A binder to this site on heme oxygenase from Halomonas has to handle a mixed surface, where charged side chains, many of them arginines, lie among leucines, methionines and aromatic rings. The chemical problem is to cover nonpolar surface without stranding polar groups away from water or a partner.

Target sequence: MSPPTPPLARQLRDATRDAHRALDRHPALQCLLAPTLTREAYGASLLALYPAHAELENRILREIARLGLRLRVPRRLPRLIDDLGSLGLTPRTLASQAATSSASPAILAGELYVLEGSRLGGQMIGGRLRRTLGSGAPHTFFCLEMAPEEWPRRLLELEALCPPGERGAAVAGARAAFDRFREQLDRRFPG

Starting minibinder, 63 residues: MSKEEKRKKLLKEVEEEYKEFKKELEEKLKKYKMTEEEARAPWFDGIIGYLENLERLIKKLKE

This is the structural model for those sequences.
């Protein structure tokens, strides 16, 4: 029996609905679900995902350490790098100016909502990839599963992280994260 | 193969994909004890959208 959705998580869900939908329905992600997926399209999707994912995961881990927080966020970036390497692709580290500002705990909560939400949804993608690409295609990035109790627990952790008066900052952080993913997919995915 | 035979074959393939994918979604929702509405906040919205696209294609192929 799952606990009810905490107020911050409801606000994040409602306030980011359009940004989330624009990202989730992007061709770079939708192609991953189709039985016609090719290794070329798969590699293109992973390359397009890499910059925003690397920036977000690294920033979150850095801010958790800086703030002394006891949050456990599983690393998917090494898996993404390994999958790209197995496809013969080399990701490039972005020289980005946008990641220089310190995040407040509220902004961090919004960003973590997006990162961990992507892990929850990603496991459905992982299941499809095994069937579509077979045993020869690497798909470890999408296969880091989330236990059923992990998502509700994460949502409670976000609630505790964000002061009640700063939920607007959490929303802004989540929106920025969704928009950054979409921007990079638009820029880098050829379809 | 005639155009009608090709359409019937495609319809069958899309219907099988829809059924299989819908079953997978339902199994995940059950695992996480979520309704579809609750799952729209996580990345599952893209999956629901993909199923909606298959429904539209099935409808078109049946015309």
């Amino acid at each position: 029996m799952s606990p009810p959705t905490p107020p911050l998580a409801r606000q994040l869900r409602d306030a980011t609905r359009d940004a989330h939908r624009a990202l989730d329905r992007h061709p770079a992600l939708q192609c991953l679900l189709a039985p016609t997926l090719t290794r070329e399209a798969y590699g293109a999707s992973l390359l397009a995902l890499y910059p925003a994912h690397a920036e977000l995961e690294n920033r979150i881990l850095r801010e958790i350490a800086r703030l002394g927080l006891r949050l456990r966020v599983p690393r998917r970036l090494p898996r993404l790098i390994d999958d790209l390497g197995s496809l013969g692709l080399t990701p490039r580290t972005l020289a980005s100016q946008a990641a220089t500002s310190s995040a407040s705990p509220a902004i961090l909560a919004g960003e973590l909502y997006v990162l961990e939400g992507s892990r929850l949804g990603g496991q459905m993608i992982g299941g499809r990839l095994r069937r579509t690409l077979g045993s020869g295609a690497p798909h470890t990035f999408f296969c880091l599963e989330m236990a059923p109790e992990e998502w509700p627990r994460r949502l409670l952790e976000l609630e505790a992280l964000c002061p009640p008066g700063e939920r607007g900052a959490a929303v802004a952080g989540a929106r920025a994260a969704f928009d950054r993913f979409r921007e990079q997919l638009d820029r880098r995915f050829p379809g | 193969m005639s155009k009608e035979e090709k359409r019937k074959k495609l319809l069958k393939e899309v219907e099988e994909e829809y059924k299989e994918f819908k079953k997978e979604l339902e199994e995940k929702l059950k695992k996480y004890k979520m309704t579809e509405e609750e799952a729209r906040a996580p990345w599952f919205d893209g999956i629901i959208g993909y199923l909606e696209n298959l429904e539209r294609l099935i409808k078109k192929l049946k015309e």

All structures and binding effects here are computed predictions, with no experimental measurement behind them. Each round makes one or more swaps in the running best.

## Round 1: E20Q

E20Q in the binder, compared with the running best, produces about equivalent predicted binding. On helix 1, the glutamate forms a salt bridge with target R131, whereas glutamine simply rests against that arginine. This charge pair appears dispensable, and the starting design stays in place.

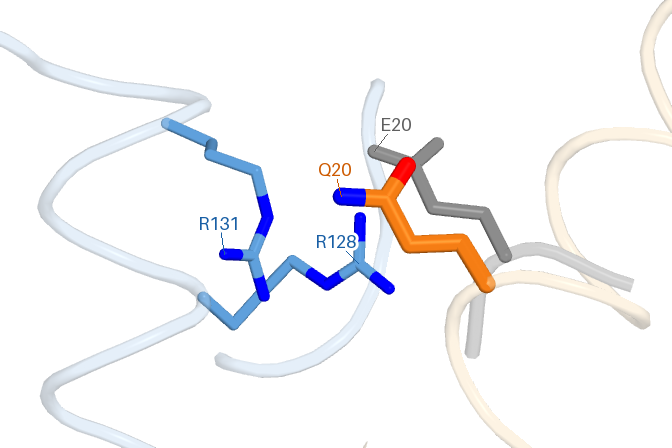
E20Q, with the old side chain in gray, the new one in orange, and target R128 and R131 in blue. Throughout, dashed lines are the polar contacts of just the one model drawn; the text counts only contacts that most of the models share.

## Round 2: P42E

Set against the running best, P42E is predicted to bind far better. The loop proline's backbone hydrogen bond to target H20 gives way to a salt bridge with target R13. The gain may come from complementing that positive charge, from freeing the backbone of proline's ring, or both. E42 is carried forward.

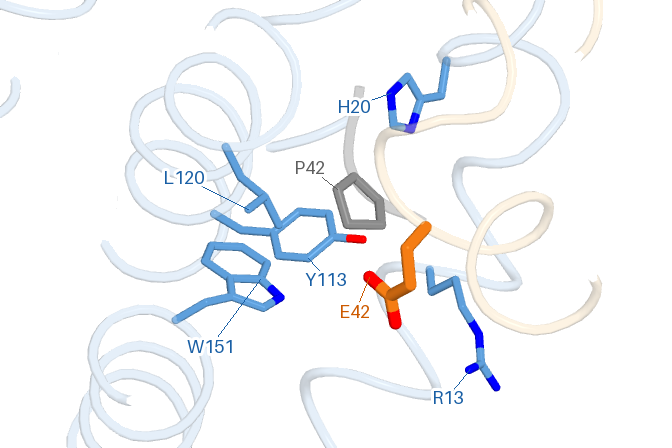
P42E with target R13, H20, Y113, L120 and W151.

## Round 3: Y50N

On this prediction, Y50N would make binding weaker. The helix 3 tyrosine lies against target L33 and A34, while the smaller asparagine reaches only L33. Binder D45 also loses its salt bridge to target R25, and binder G46 its hydrogen bond to target Q30, so the ring may help seat the whole helix. Y50 stays.

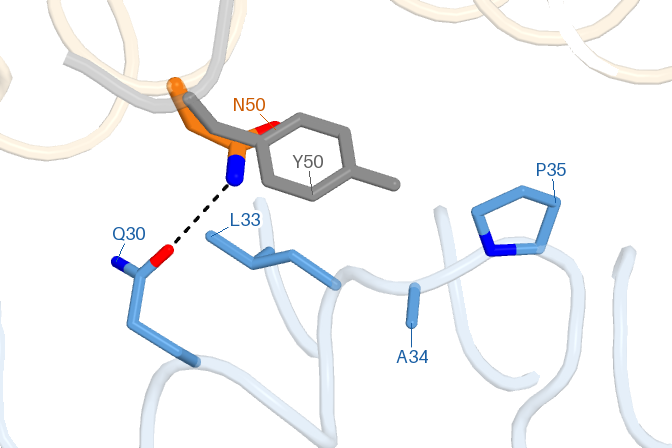
Y50N beside target Q30, L33, A34 and P35.

## Round 4: W43P

W43P produces far looser predicted binding than the running best. From its loop, the tryptophan nestles among target H20, Y113, V114, G117, S118, L120, W151 and F178. Proline reaches only G117 and L120. It also restricts the backbone and has no polar side chain to compensate, so lost bulk need not be the whole explanation. W43 is retained.

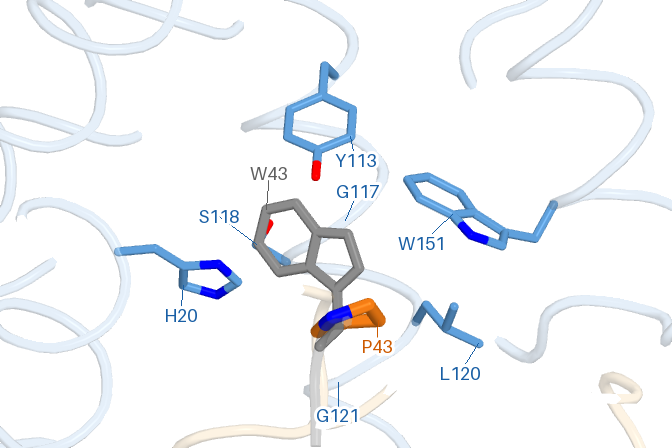
W43P among target residues including H20, Y113, G117, L120 and W151.

## Round 5: K28G+M34V

Relative to the running best, K28G+M34V is computed to be worse. Binder K28, on helix 1, lies along target M124 and pairs with target E145, and glycine does neither. In the loop, binder M34 only grazes target L120, and valine finds no steady partner. Losing the lysine looks the likelier cause, especially as glycine tends to destabilize helices, but the effects cannot be separated. Neither swap is kept.

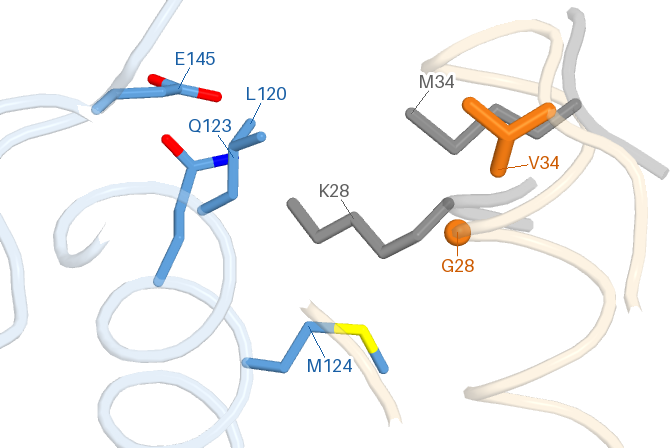
K28G+M34V with target L120, Q123, M124 and E145.

## Round 6: K33N

The prediction is that K33N would make binding stronger. The loop lysine hardly reaches target S2, whereas asparagine hydrogen bonds to it through both backbone and side chain. A short polar group plausibly suits the small serine. Binder F44 also gains contact with target G121, and N33 joins the running best.

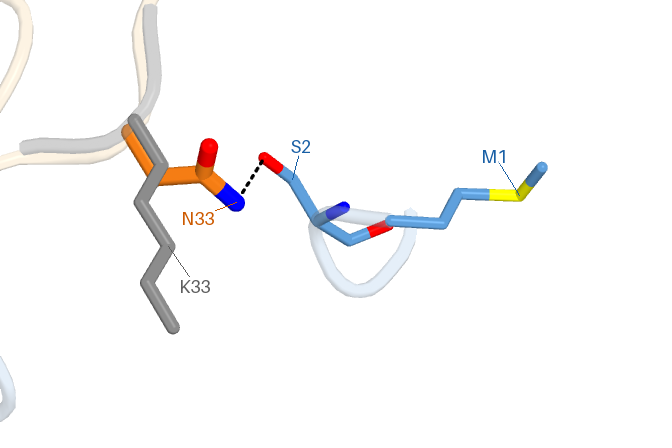
K33N near target M1 and S2.

## Round 7: N33H

Compared with the running best, N33H gives much the same predicted binding. Histidine keeps the backbone hydrogen bond to target S2 and replaces the side-chain bond with packing, which suggests that the amide itself is not essential. N33 remains.

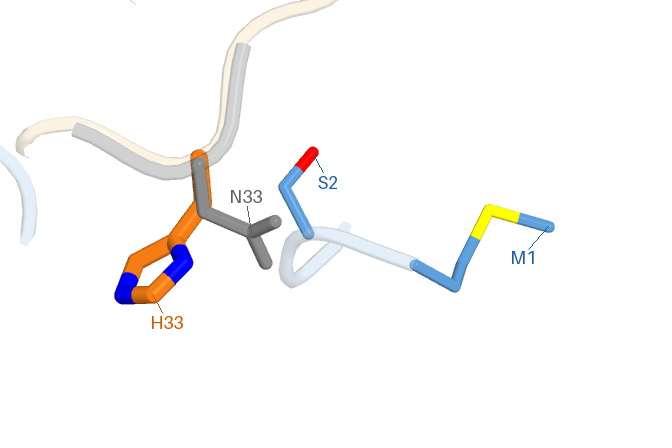
N33H near target M1 and S2.

## Round 8: E17H+Y32M

Against the running best, E17H+Y32M comes out better in the prediction. Both positions are on helix 1. Histidine still touches target P35 and exchanges the glutamate's salt bridge to target R128 for a hydrogen bond. Methionine gives up the tyrosine's contacts with target L120, Q123 and M146, hydrogen bonds included, and settles against target A147 and P148.

Contacts shift elsewhere too: binder L25 meets target M124, and binder Y50 gains a hydrogen bond to the backbone of target L33, while binder N33 loses its side-chain bond to target S2. The credit belongs to the pair, and both swaps are carried forward.

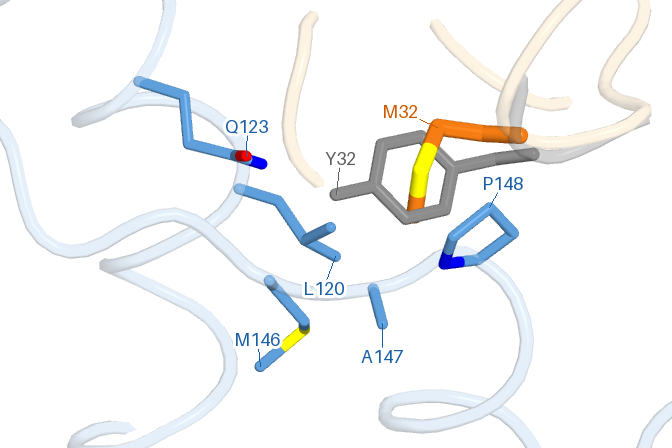
Y32M with target L120, Q123, M146, A147 and P148.

## Round 9: H17V

As modelled, H17V would weaken binding. Valine still covers target P35 but cannot hydrogen bond to target R128, and binder Y50 loses its bond to the target backbone. A polar partner for the arginine seems useful, although this does not show that histidine beats the original glutamate. H17 stays.

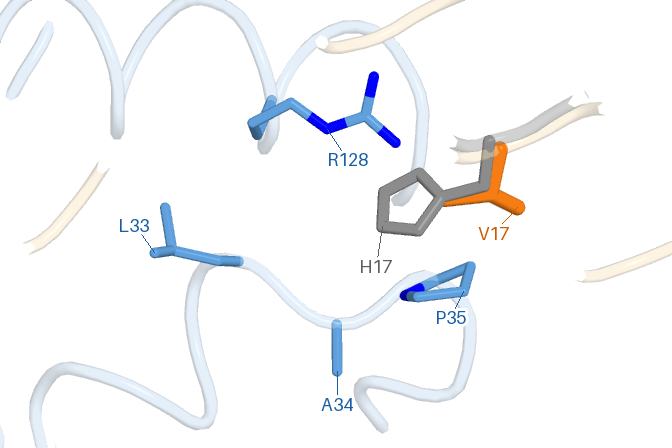
H17V beside target L33, A34, P35 and R128.

## Round 10: W43N

W43N produces predicted binding about equivalent to that of the running best. Asparagine gives up much of the tryptophan's packing but still touches target L120 and W151, and it hydrogen bonds to W151 and the backbone of target G117. These bonds may compensate for the missing ring in a way that proline cannot. The running best keeps W43.

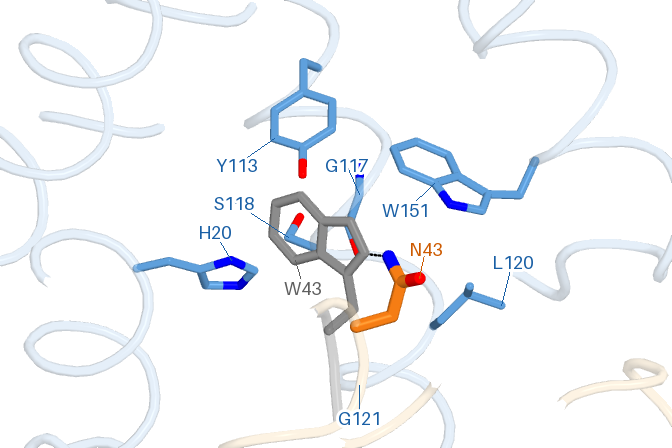
W43N among target residues including H20, G117, L120 and W151.

## Round 11: E42D

The computed comparison puts E42D roughly level with the running best. By now binder E42 rests against target R13 without the earlier salt bridge, and the shorter aspartate only brushes target R13, H20, Y113 and W151. The benefit in round 2 may therefore reflect a nearby negative charge or the removal of proline more than one precise pairing. E42 stays.

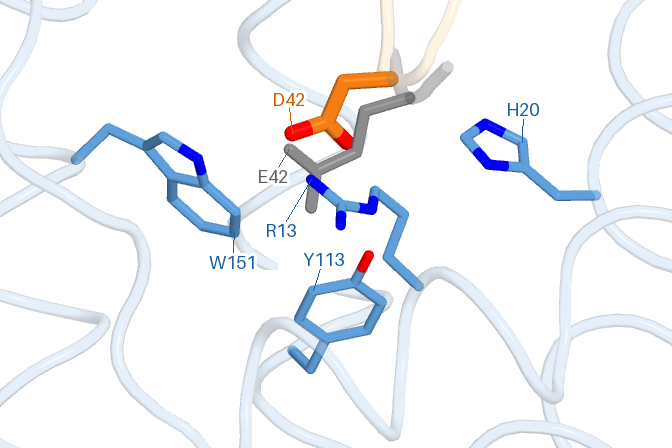
E42D with target R13, H20, Y113 and W151.

## Round 12: K28S+I47R

On this prediction, K28S+I47R would make binding weaker. Serine keeps contact with target M124 but loses the lysine's hydrogen bond and packing with target Q123. On helix 3, arginine preserves the isoleucine's contacts with target L33 and M124, and adds target I125, a salt bridge to target D24 and a hydrogen bond to target G121's backbone. Burying a charge may cost more than these contacts repay, or the shortened residue 28 may be responsible. Both swaps are dropped.

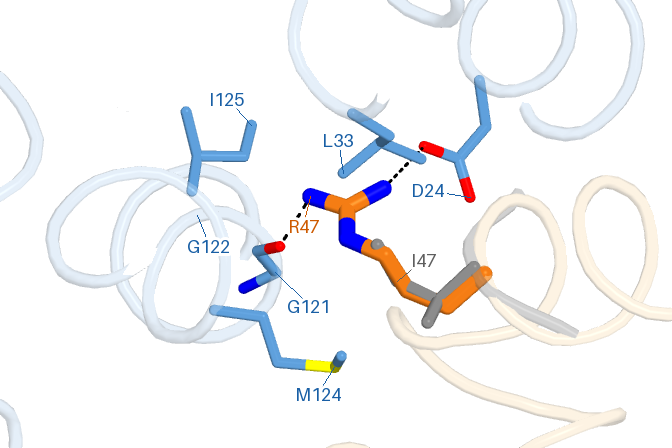
I47R with target residues including D24, L33, G121, M124 and I125.

## Round 13: K31F

K31F leaves predicted binding about the same as in the running best. Near the end of helix 1, the lysine makes only glancing contact with target E145 and P148, while phenylalanine lies against both. The closer contact brings no clear benefit, for reasons the contacts do not reveal, and K31 remains.

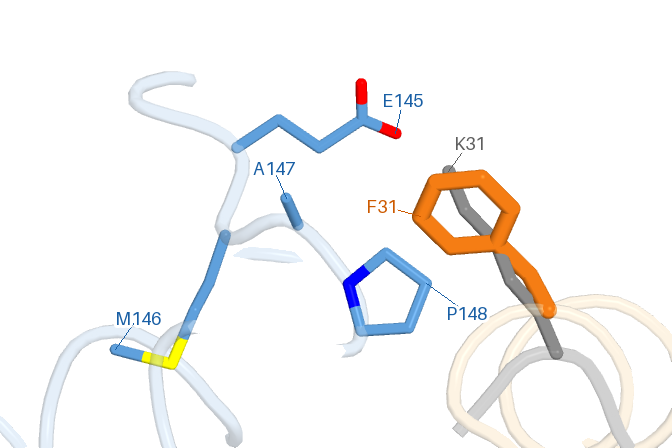
K31F beside target E145, M146, A147 and P148.

## Round 14: G46R

Set against the running best, G46R is predicted to be far worse. The helix 3 glycine makes a backbone hydrogen bond to target Q30. Arginine loses it, despite gaining a salt bridge with target D24 and contact with target L33. A large side chain probably hinders the close approach that glycine allows. G46 stays.

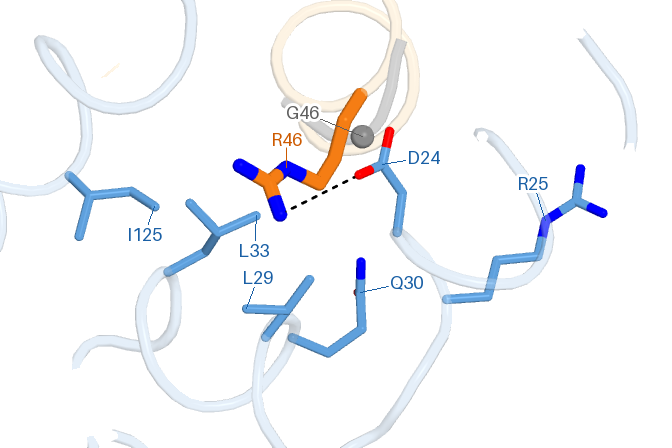
G46R among target residues including D24, R25, Q30 and L33.

## Round 15: E20Y+D45T

As modelled, E20Y+D45T would make binding far weaker. Binder E20, now paired with target R128, becomes a tyrosine that just skims target R131. On helix 3, binder D45 bridges target R21 and R25, whereas threonine sits against target H20 and D24. The tolerance of E20Q points toward D45T as the larger cost, but tyrosine is a different replacement and neither swap is tested alone. Both acids are retained.

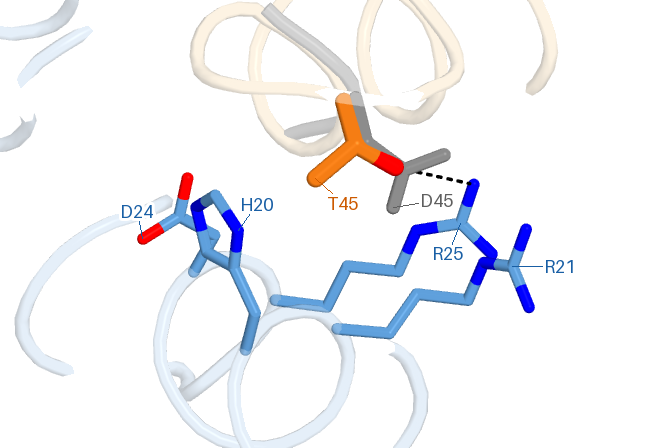
D45T with target H20, R21, D24 and R25.

## Round 16: F21H

F21H produces looser predicted binding than the running best. The helix 1 phenylalanine fits against target L33, M124 and R128. Histidine loses M124, and binder Y50 again loses its bond to the target backbone. The smaller, more polar ring seems a poorer match for this greasy patch, so F21 stays.

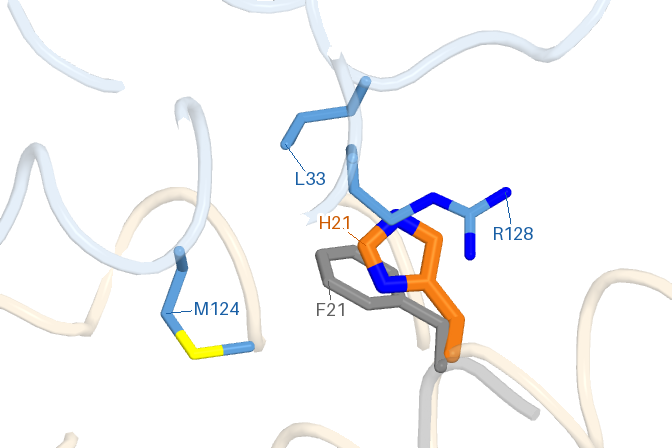
F21H beside target L33, M124 and R128.

## The resulting design

The overall best carries E17H+Y32M+K33N+P42E. It is predicted to bind far better than the start, and its interface is modelled with confidence.

Final sequence: MSKEEKRKKLLKEVEEHYKEFKKELEEKLKKMNMTEEEARAEWFDGIIGYLENLERLIKKLKE

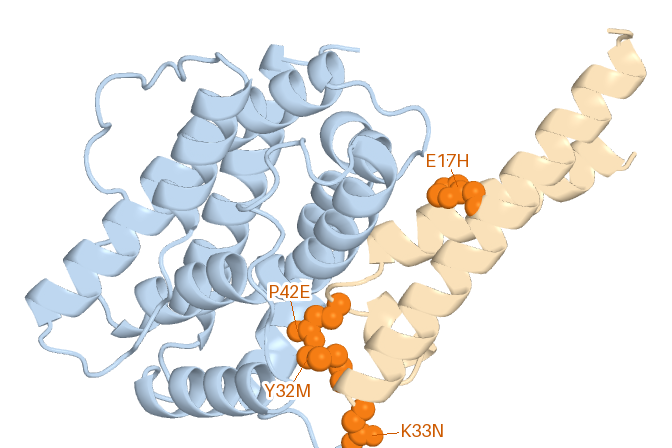
The whole final complex, with the target in pale blue, the binder in pale orange, and side chains that differ from the start as orange spheres.

## What this target wants

The predictions favor nonpolar cover for target L33 and M124, supplied chiefly by binder F21, I47 and Y50. Around this patch, they favor acidic or polar partners for the arginines: binder D45 faces target R21 and R25, and binder H17, E20 and E24 face the target's R128 and R131 region. Position 20 tolerates glutamine, while E24 is untested.

In the binder's loops, the predictions favor either acid over proline at 42, and asparagine or histidine at 33. Position 43 accepts tryptophan's broad packing or asparagine's hydrogen bonds. Support for binder K28, M32, D45 and I47 comes only from paired swaps, so it is less certain.

The changes to avoid, on these predictions, are proline at 43, arginine in place of G46, valine at 17, and smaller polar replacements at 21 or 50. An added salt bridge is not enough by itself, since both variants that bring an arginine to target D24 are predicted to bind less well.